Designing a minibinder against magnesium-dependent phosphatase 1 from Verrucomicrobiaceae

Target sequence: MPRSRTPRFRLVIFDLDLTLWECGSVWWCDSLTPPLRWDGARRIDAHGIEVRLFPPVPSLLKSLHLAGYRLGIASRTQAPDIARQLLRDFAIDSYFTDFEIYPGDKSRHFHALRKSSGIDFSEMIFFDDEARNVESVSRLGVTACLLDHGITPGILEAFLPLSPPSGRENESP

Starting binder: MTEAEKVESQREFLIAYAKRIKSETSSPAEKKEISAFIKILETKKIETEQELRDLYYDFLDALDELRN

Co-folded model of the target and the binder:
Amino acid sequence: MPRSRTPRFRLVIFDLDLTLWECGSVWWCDSLTPPLRWDGARRIDAHGIEVRLFPPVPSLLKSLHLAGYRLGIASRTQAPDIARQLLRDFAIDSYFTDFEIYPGDKSRHFHALRKSSGIDFSEMIFFDDEARNVESVSRLGVTACLLDHGITPGILEAFLPLSPPSGRENESP
Amino acid sequence: MTEAEKVESQREFLIAYAKRIKSETSSPAEKKEISAFIKILETKKIETEQELRDLYYDFLDALDELRN
Repeated sequence: MPRSRTPRFRLVIFDLDLTLWECGSVWWCDSLTPPLRWDGARRIDAHGIEVRLFPPVPSLLKSLHLAGYRLGIASRTQAPDIARQLLRDFAIDSYFTDFEIYPGDKSRHFHALRKSSGIDFSEMIFFDDEARNVESVSRLGVTACLLDHGITPGILEAFLPLSPPSGRENESP
Repeated sequence: MTEAEKVESQREFLIAYAKRIKSETSSPAEKKEISAFIKILETKKIETEQELRDLYYDFLDALDELRN
């Protein structure tokens, strides 16, 4: 059969720790101690540990959202409540429609994402900084991409064109 | 910061974190697993960030097994 077009990814899934943000010297939000304080730019835990978005993250998520991509989270954090609070505090939660945030192997997260979204694994793309997670998710048939230093414009643009997928003019309000 | 300094900083922090979660659980099996993790962190020569991450994920997998 002649090739007509490369399939687009319909669900774009991100890990959290070391993919969207870093937690100072601890790497993982599991180590943070509530309460988290917000100073207008940074989130700091009860012991002074700062959580910081990687600088490109807000603009990249906004660009993907405006291009019409459905965004999701798959995180195996031991501290789901802290992770959800950070998403709200950084004001990036509204870009995502799918949240799978709980301990365990990420194959479980992705089965839940397929069930809730109706999107086949072959139409999902996943970004994670941990090779163990990339391997597990890849075995399902998801395109899983290993990150070195958080998400970057170059990595996302390689897989996710920013042209709107619809033929409509005057896209947004 | 050198790789060795980063690894040492993260190892110390993981030890403190593990001690905290050990104090938070009432499960004797979990306390035993957490104590084993702390001992590994205190005694094993850990040279790279990936080695430390692998140890942490092995520990998390062991905890998941106890909780399921």

All structures and binding effects here were predicted by computation, not measured in a laboratory.

The first design put histidine in place of the binder's Asp54, on helix 3, which formed a salt bridge with target Arg132 but sat near the like-charged target Glu130. Given this mutation, the model expected diminished binding. Histidine only grazed Arg132, so losing the bridge probably outweighed any relief from repulsion.

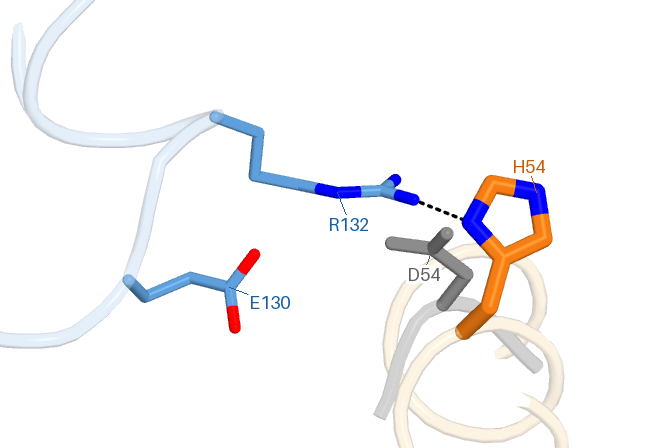
Histidine in place of Asp54 near target Glu130 and Arg132, with the old side chain gray, the new one orange and target residues blue. Here and below, any dashes link polar atoms that lie close in one sampled model; the text follows the consensus of the predictions, so the two can differ.

Next came glutamine in place of Leu60, which lay against target Gln78 from helix 3. The variant was annotated as strongly affinity-lowering in the prediction. No reliable bound arrangement emerged, suggesting that this spot needed a nonpolar surface even beside a polar target residue.

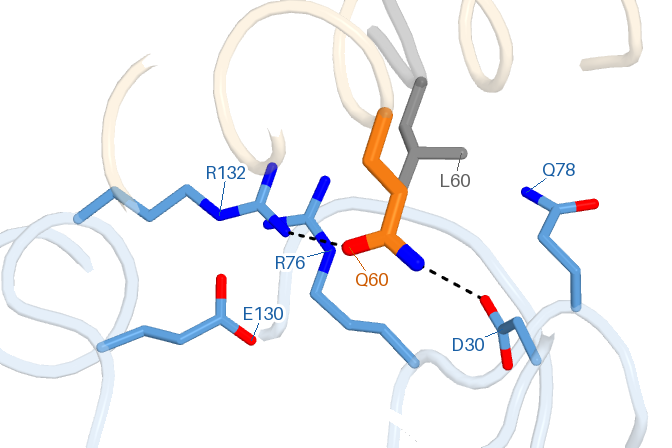
Glutamine in place of Leu60, with target Arg76 and Gln78.

One design combined aspartate in place of Gln10, on helix 1, with lysine in place of Arg53, on helix 3. Gln10 had hydrogen-bonded to the backbone of target Ser25 and rested on that residue, Val26 and Trp27, while Arg53 had touched Trp27 and paired with target Asp129. Under these mutations, the modelled interface became stronger, and this design became the incumbent. Asp10 hydrogen-bonded to Ser25 and Trp27, and Lys53 stayed on Trp27 but paired with target Glu130. The binder's Lys6 also reached Ser25. The added hydrogen bonding may have helped, though neither mutation could be credited alone.

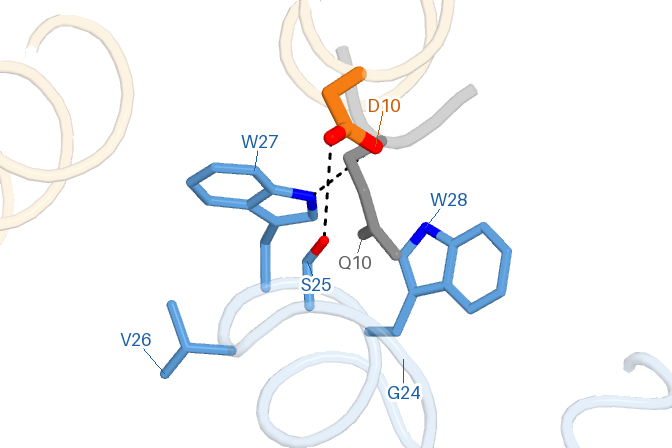
Aspartate in place of Gln10, with target Ser25, Val26 and Trp27.

On that background, helix 1 received tryptophan in place of Leu14 and glutamine in place of Tyr17. Leu14 had contacted target Trp27, while Tyr17 had leaned on target Ser31 and hydrogen-bonded to the backbone of target Asp30. It seemed that the pair left predicted affinity much lower. The model could not place the binder confidently. Crowding at 14 or loss of the ring at 17 could have been responsible.

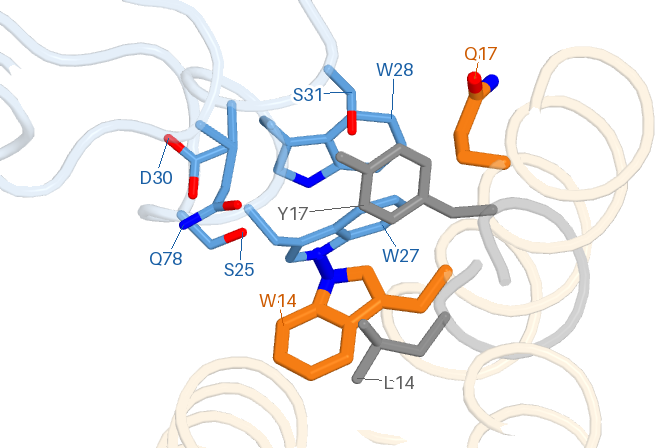
Tryptophan in place of Leu14 and glutamine in place of Tyr17, with target Trp27, Asp30 and Ser31.

Another design had valine in place of Tyr57, whose ring on helix 3 lay against target Arg76, Glu130 and Arg132. Its computed annotation was sharply affinity-reducing. No dependable complex was found, plausibly because valine was too short to span those side chains and had no aromatic face to offer the arginines.

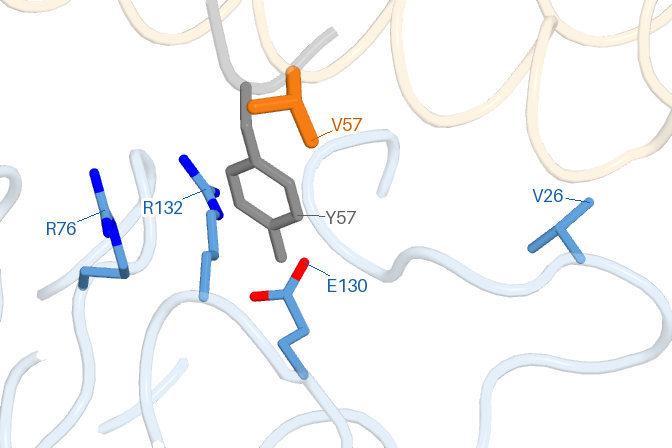
Valine in place of Tyr57, with target Arg76, Glu130 and Arg132.

Histidine in place of Phe13 altered a helix 1 residue nestled against target Trp27 and Trp28. With this mutation, the model expected weaker binding. His13 touched Trp28 and target Ile49 but left Trp27, and the binder's Lys6 and Asp10 lost their hydrogen bonds. Despite new contacts elsewhere, the smaller, more polar ring apparently seated helix 1 less well.

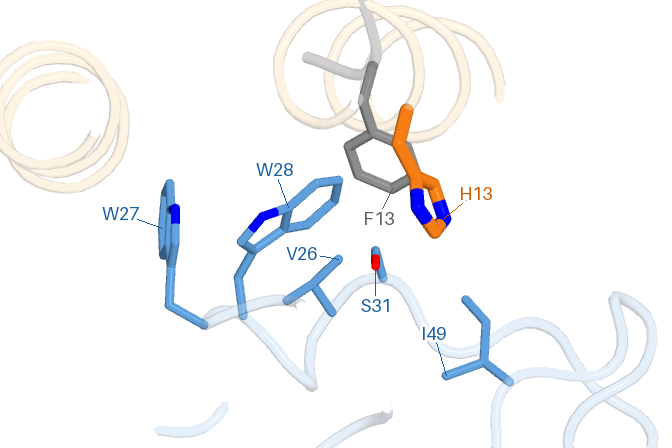
Histidine in place of Phe13, with target Trp27, Trp28 and Ile49.

Lysine in place of Asp64 reversed a charge near the end of helix 3 that only brushed target Pro103 and Gly104. The model annotated this variant as heavily affinity-lowering and gave no trustworthy placement. Such light contacts did not explain the drop, though lysine may have been repelled by target Arg76, Asp64's partner in the starting design.

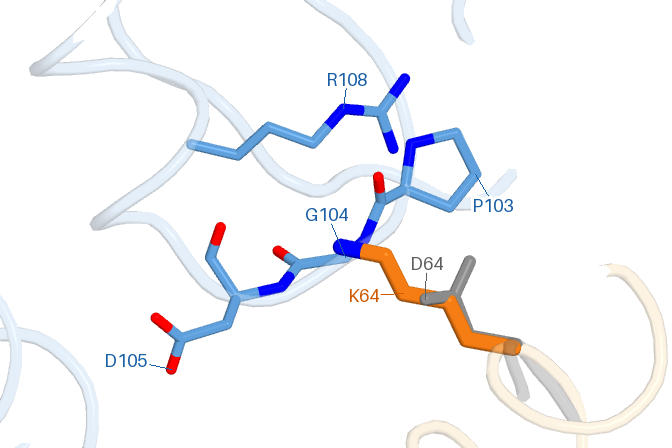
Lysine in place of Asp64, overlaid on the incumbent's pose, with target Pro103, Gly104 and Arg108.

Phenylalanine in place of Leu14 changed, on its own, that residue's contact with target Trp27. Under this mutation, the predicted interface became far weaker. Phe14 reached both Trp27 and target Trp28, but the binder's Asp10 came away from Trp27 and Lys6 lost its bond to target Ser25. The extra bulk probably displaced its neighbours, so touching more of the target locally did not pay.

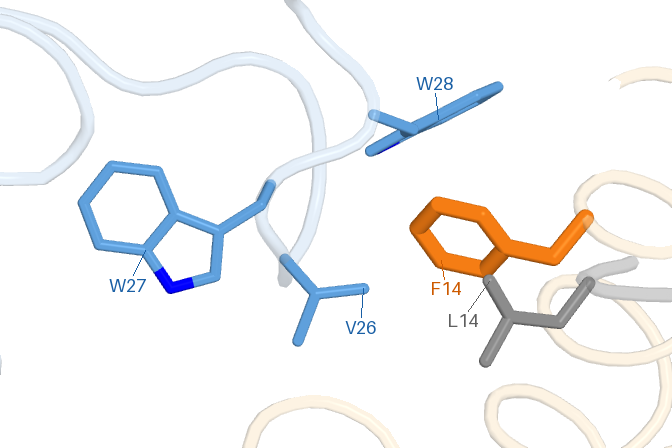
Phenylalanine in place of Leu14, with target Trp27 and Trp28.

The next design paired glutamate in place of Arg20, on helix 1, with glutamine in place of Asp58, on helix 3. Arg20 had hydrogen-bonded to target His47 and the backbone of target Ser31, and Asp58 had formed a salt bridge with target Arg132. Together they appeared to leave computed affinity much lower. Neither replacement held a stable target contact, and the hydrogen bonds from the binder's Lys6 and Asp10 disappeared too. Either lost anchor could have mattered.

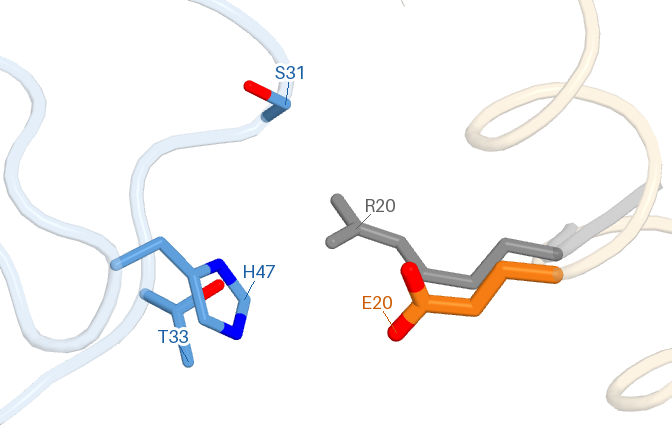
Glutamate in place of Arg20, with target Ser31, Thr33 and His47.

Asparagine in place of Gln50 came with glutamate in place of Asp58, both on helix 3. Gln50 had just skimmed target Glu130, while Asp58 had paired with target Arg132. The predicted annotation was severely affinity-reducing, with no convincing bound structure. Both mutations kept their chemistry, so side-chain length may have mattered, but the contacts could not say at which position.

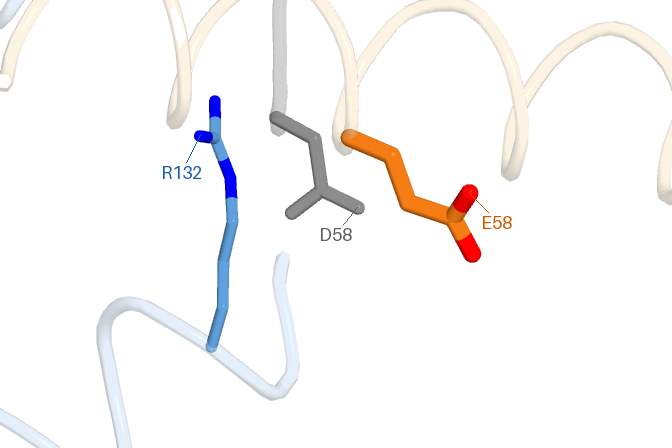
Glutamate in place of Asp58, with target Arg132.

Valine in place of Leu14 again varied the helix 1 side chain resting on target Trp27. Given this mutation, the model expected improved binding, and the design became the incumbent, keeping Asp10 and Lys53. Val14 still touched Trp27. Although the binder's Asp10 lost its hydrogen bond to that residue, Tyr17 now lay against target Asp30 and Tyr57 against target Val26. A smaller side chain probably let the helices settle closer, consistent with the poor showing of larger ones here.

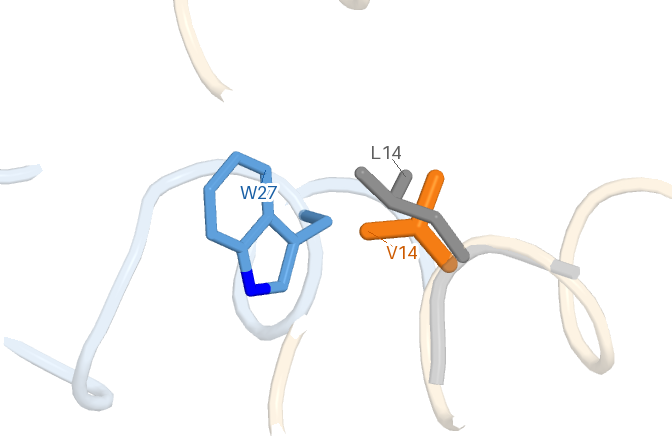
Valine in place of Leu14, with target Trp27.

That incumbent was given phenylalanine in place of Tyr17 and arginine in place of Tyr57. Tyr17 had contacted target Asp30 and Ser31, hydrogen-bonding to the former's backbone, and Tyr57 had covered target Val26, Arg76, Glu130 and Arg132. The variant was annotated as greatly lowering predicted affinity. Its position on the target was uncertain. Removing a hydroxyl at 17 and putting a positive charge among the target's arginines were both plausible causes.

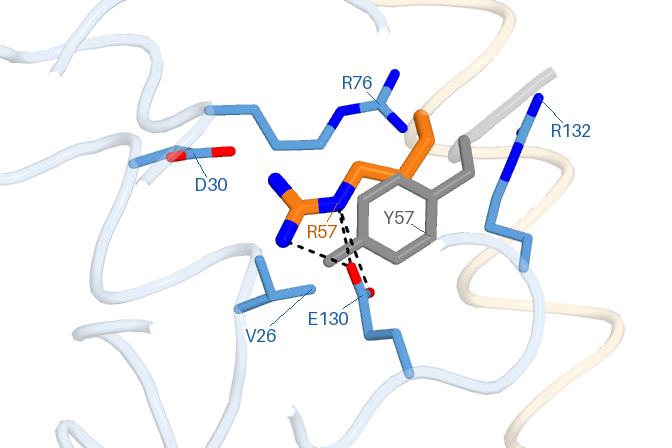
Arginine in place of Tyr57, with target Val26, Arg76, Glu130 and Arg132.

Arginine in place of Glu42 changed a helix 2 residue with no lasting target contact. Under this mutation, the modelled interface became neither appreciably stronger nor weaker, and the incumbent stayed. Arginine made no lasting contact either, so the charge reversal was presumably too remote to matter.

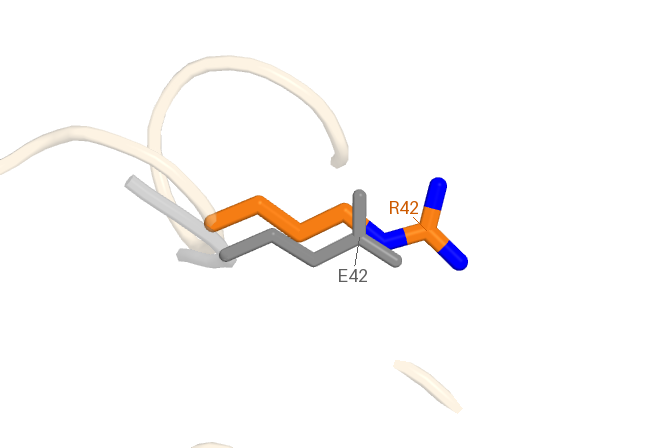
Arginine in place of Glu42, with no target residue close enough to draw.

Leucine in place of Tyr57 again changed the residue spanning target Val26, Arg76, Glu130 and Arg132. It seemed to leave predicted affinity far lower. Leucine kept Glu130 and Arg132 but missed Val26 and Arg76, and the binder's Lys6 let go of target Ser25. As with valine, being hydrophobic apparently could not replace the ring's breadth.

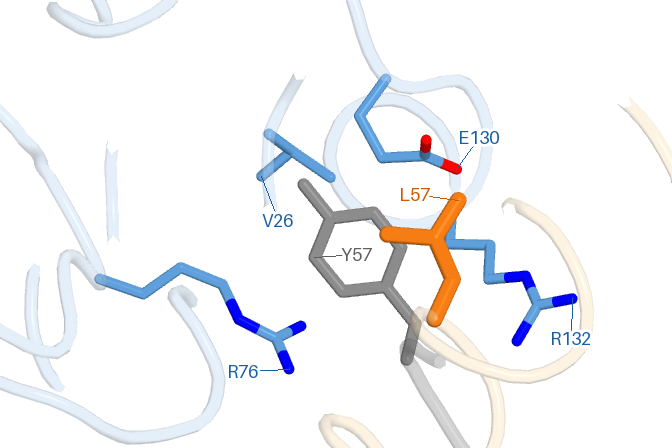
Leucine in place of Tyr57, with target Val26, Arg76, Glu130 and Arg132.

Tyrosine in place of Lys6 changed a residue early in helix 1 that hydrogen-bonded to target Ser25. The computed annotation was markedly affinity-reducing. Tyr6 found no stable partner, and the binder's Tyr17 lost its bond to the backbone of target Asp30, although Lys53 paired with target Asp129. The rigid ring probably could not reach Ser25 as flexible lysine had.

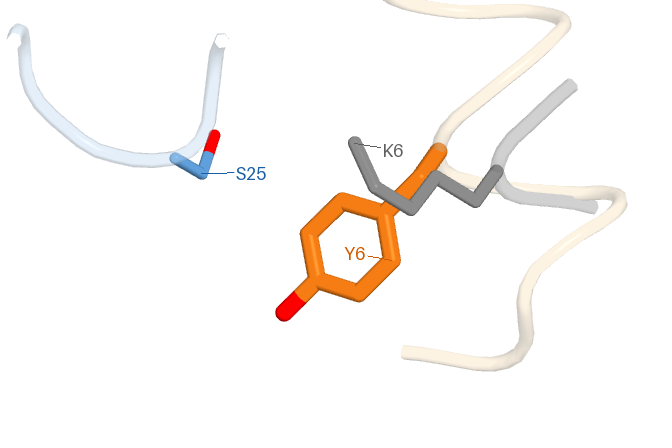
Tyrosine in place of Lys6, with target Ser25.

The best design overall carried Asp10, Val14 and Lys53. It had a confidently modelled interface and was predicted to bind far better than the starting binder.

Final binder: MTEAEKVESDREFVIAYAKRIKSETSSPAEKKEISAFIKILETKKIETEQELKDLYYDFLDALDELRN

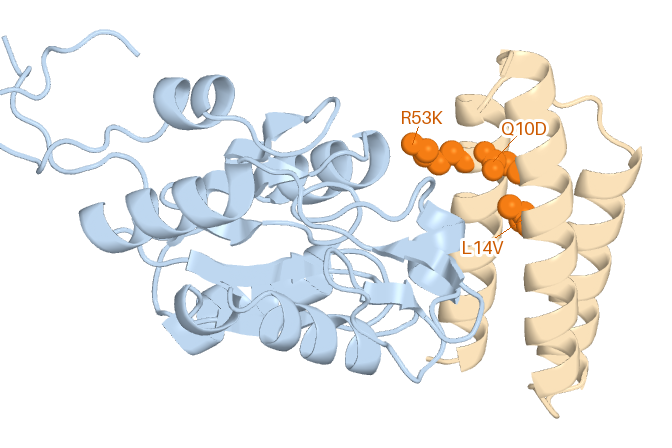
The final complex, with the target pale blue, the binder pale orange and side chains that differ from the start as orange spheres.

On binder helix 1, the predictions favored hydrogen-bonding side chains at 6 and 10 beside target Ser25, phenylalanine at 13 against target Trp27 and Trp28, and a small hydrophobic residue at 14. Tyr17 and Arg20 held the target backbone at Asp30 and Ser31, though neither was tested alone.

On helix 3, they favored tyrosine's broad ring at 57, nonpolar leucine at 60 against target Gln78, and aspartates around target Arg76 and Arg132, with Asp58 and Asp61 supplying the final salt bridges. Glu49, Leu52, Lys53 and Tyr56 of the binder further enclosed target Trp27. The things to avoid, by these predictions, were bulk at 14, a more polar residue at 13 or 60, small aliphatic residues at 57, tyrosine at 6, and giving up the negative charge at 54 or reversing it at 64.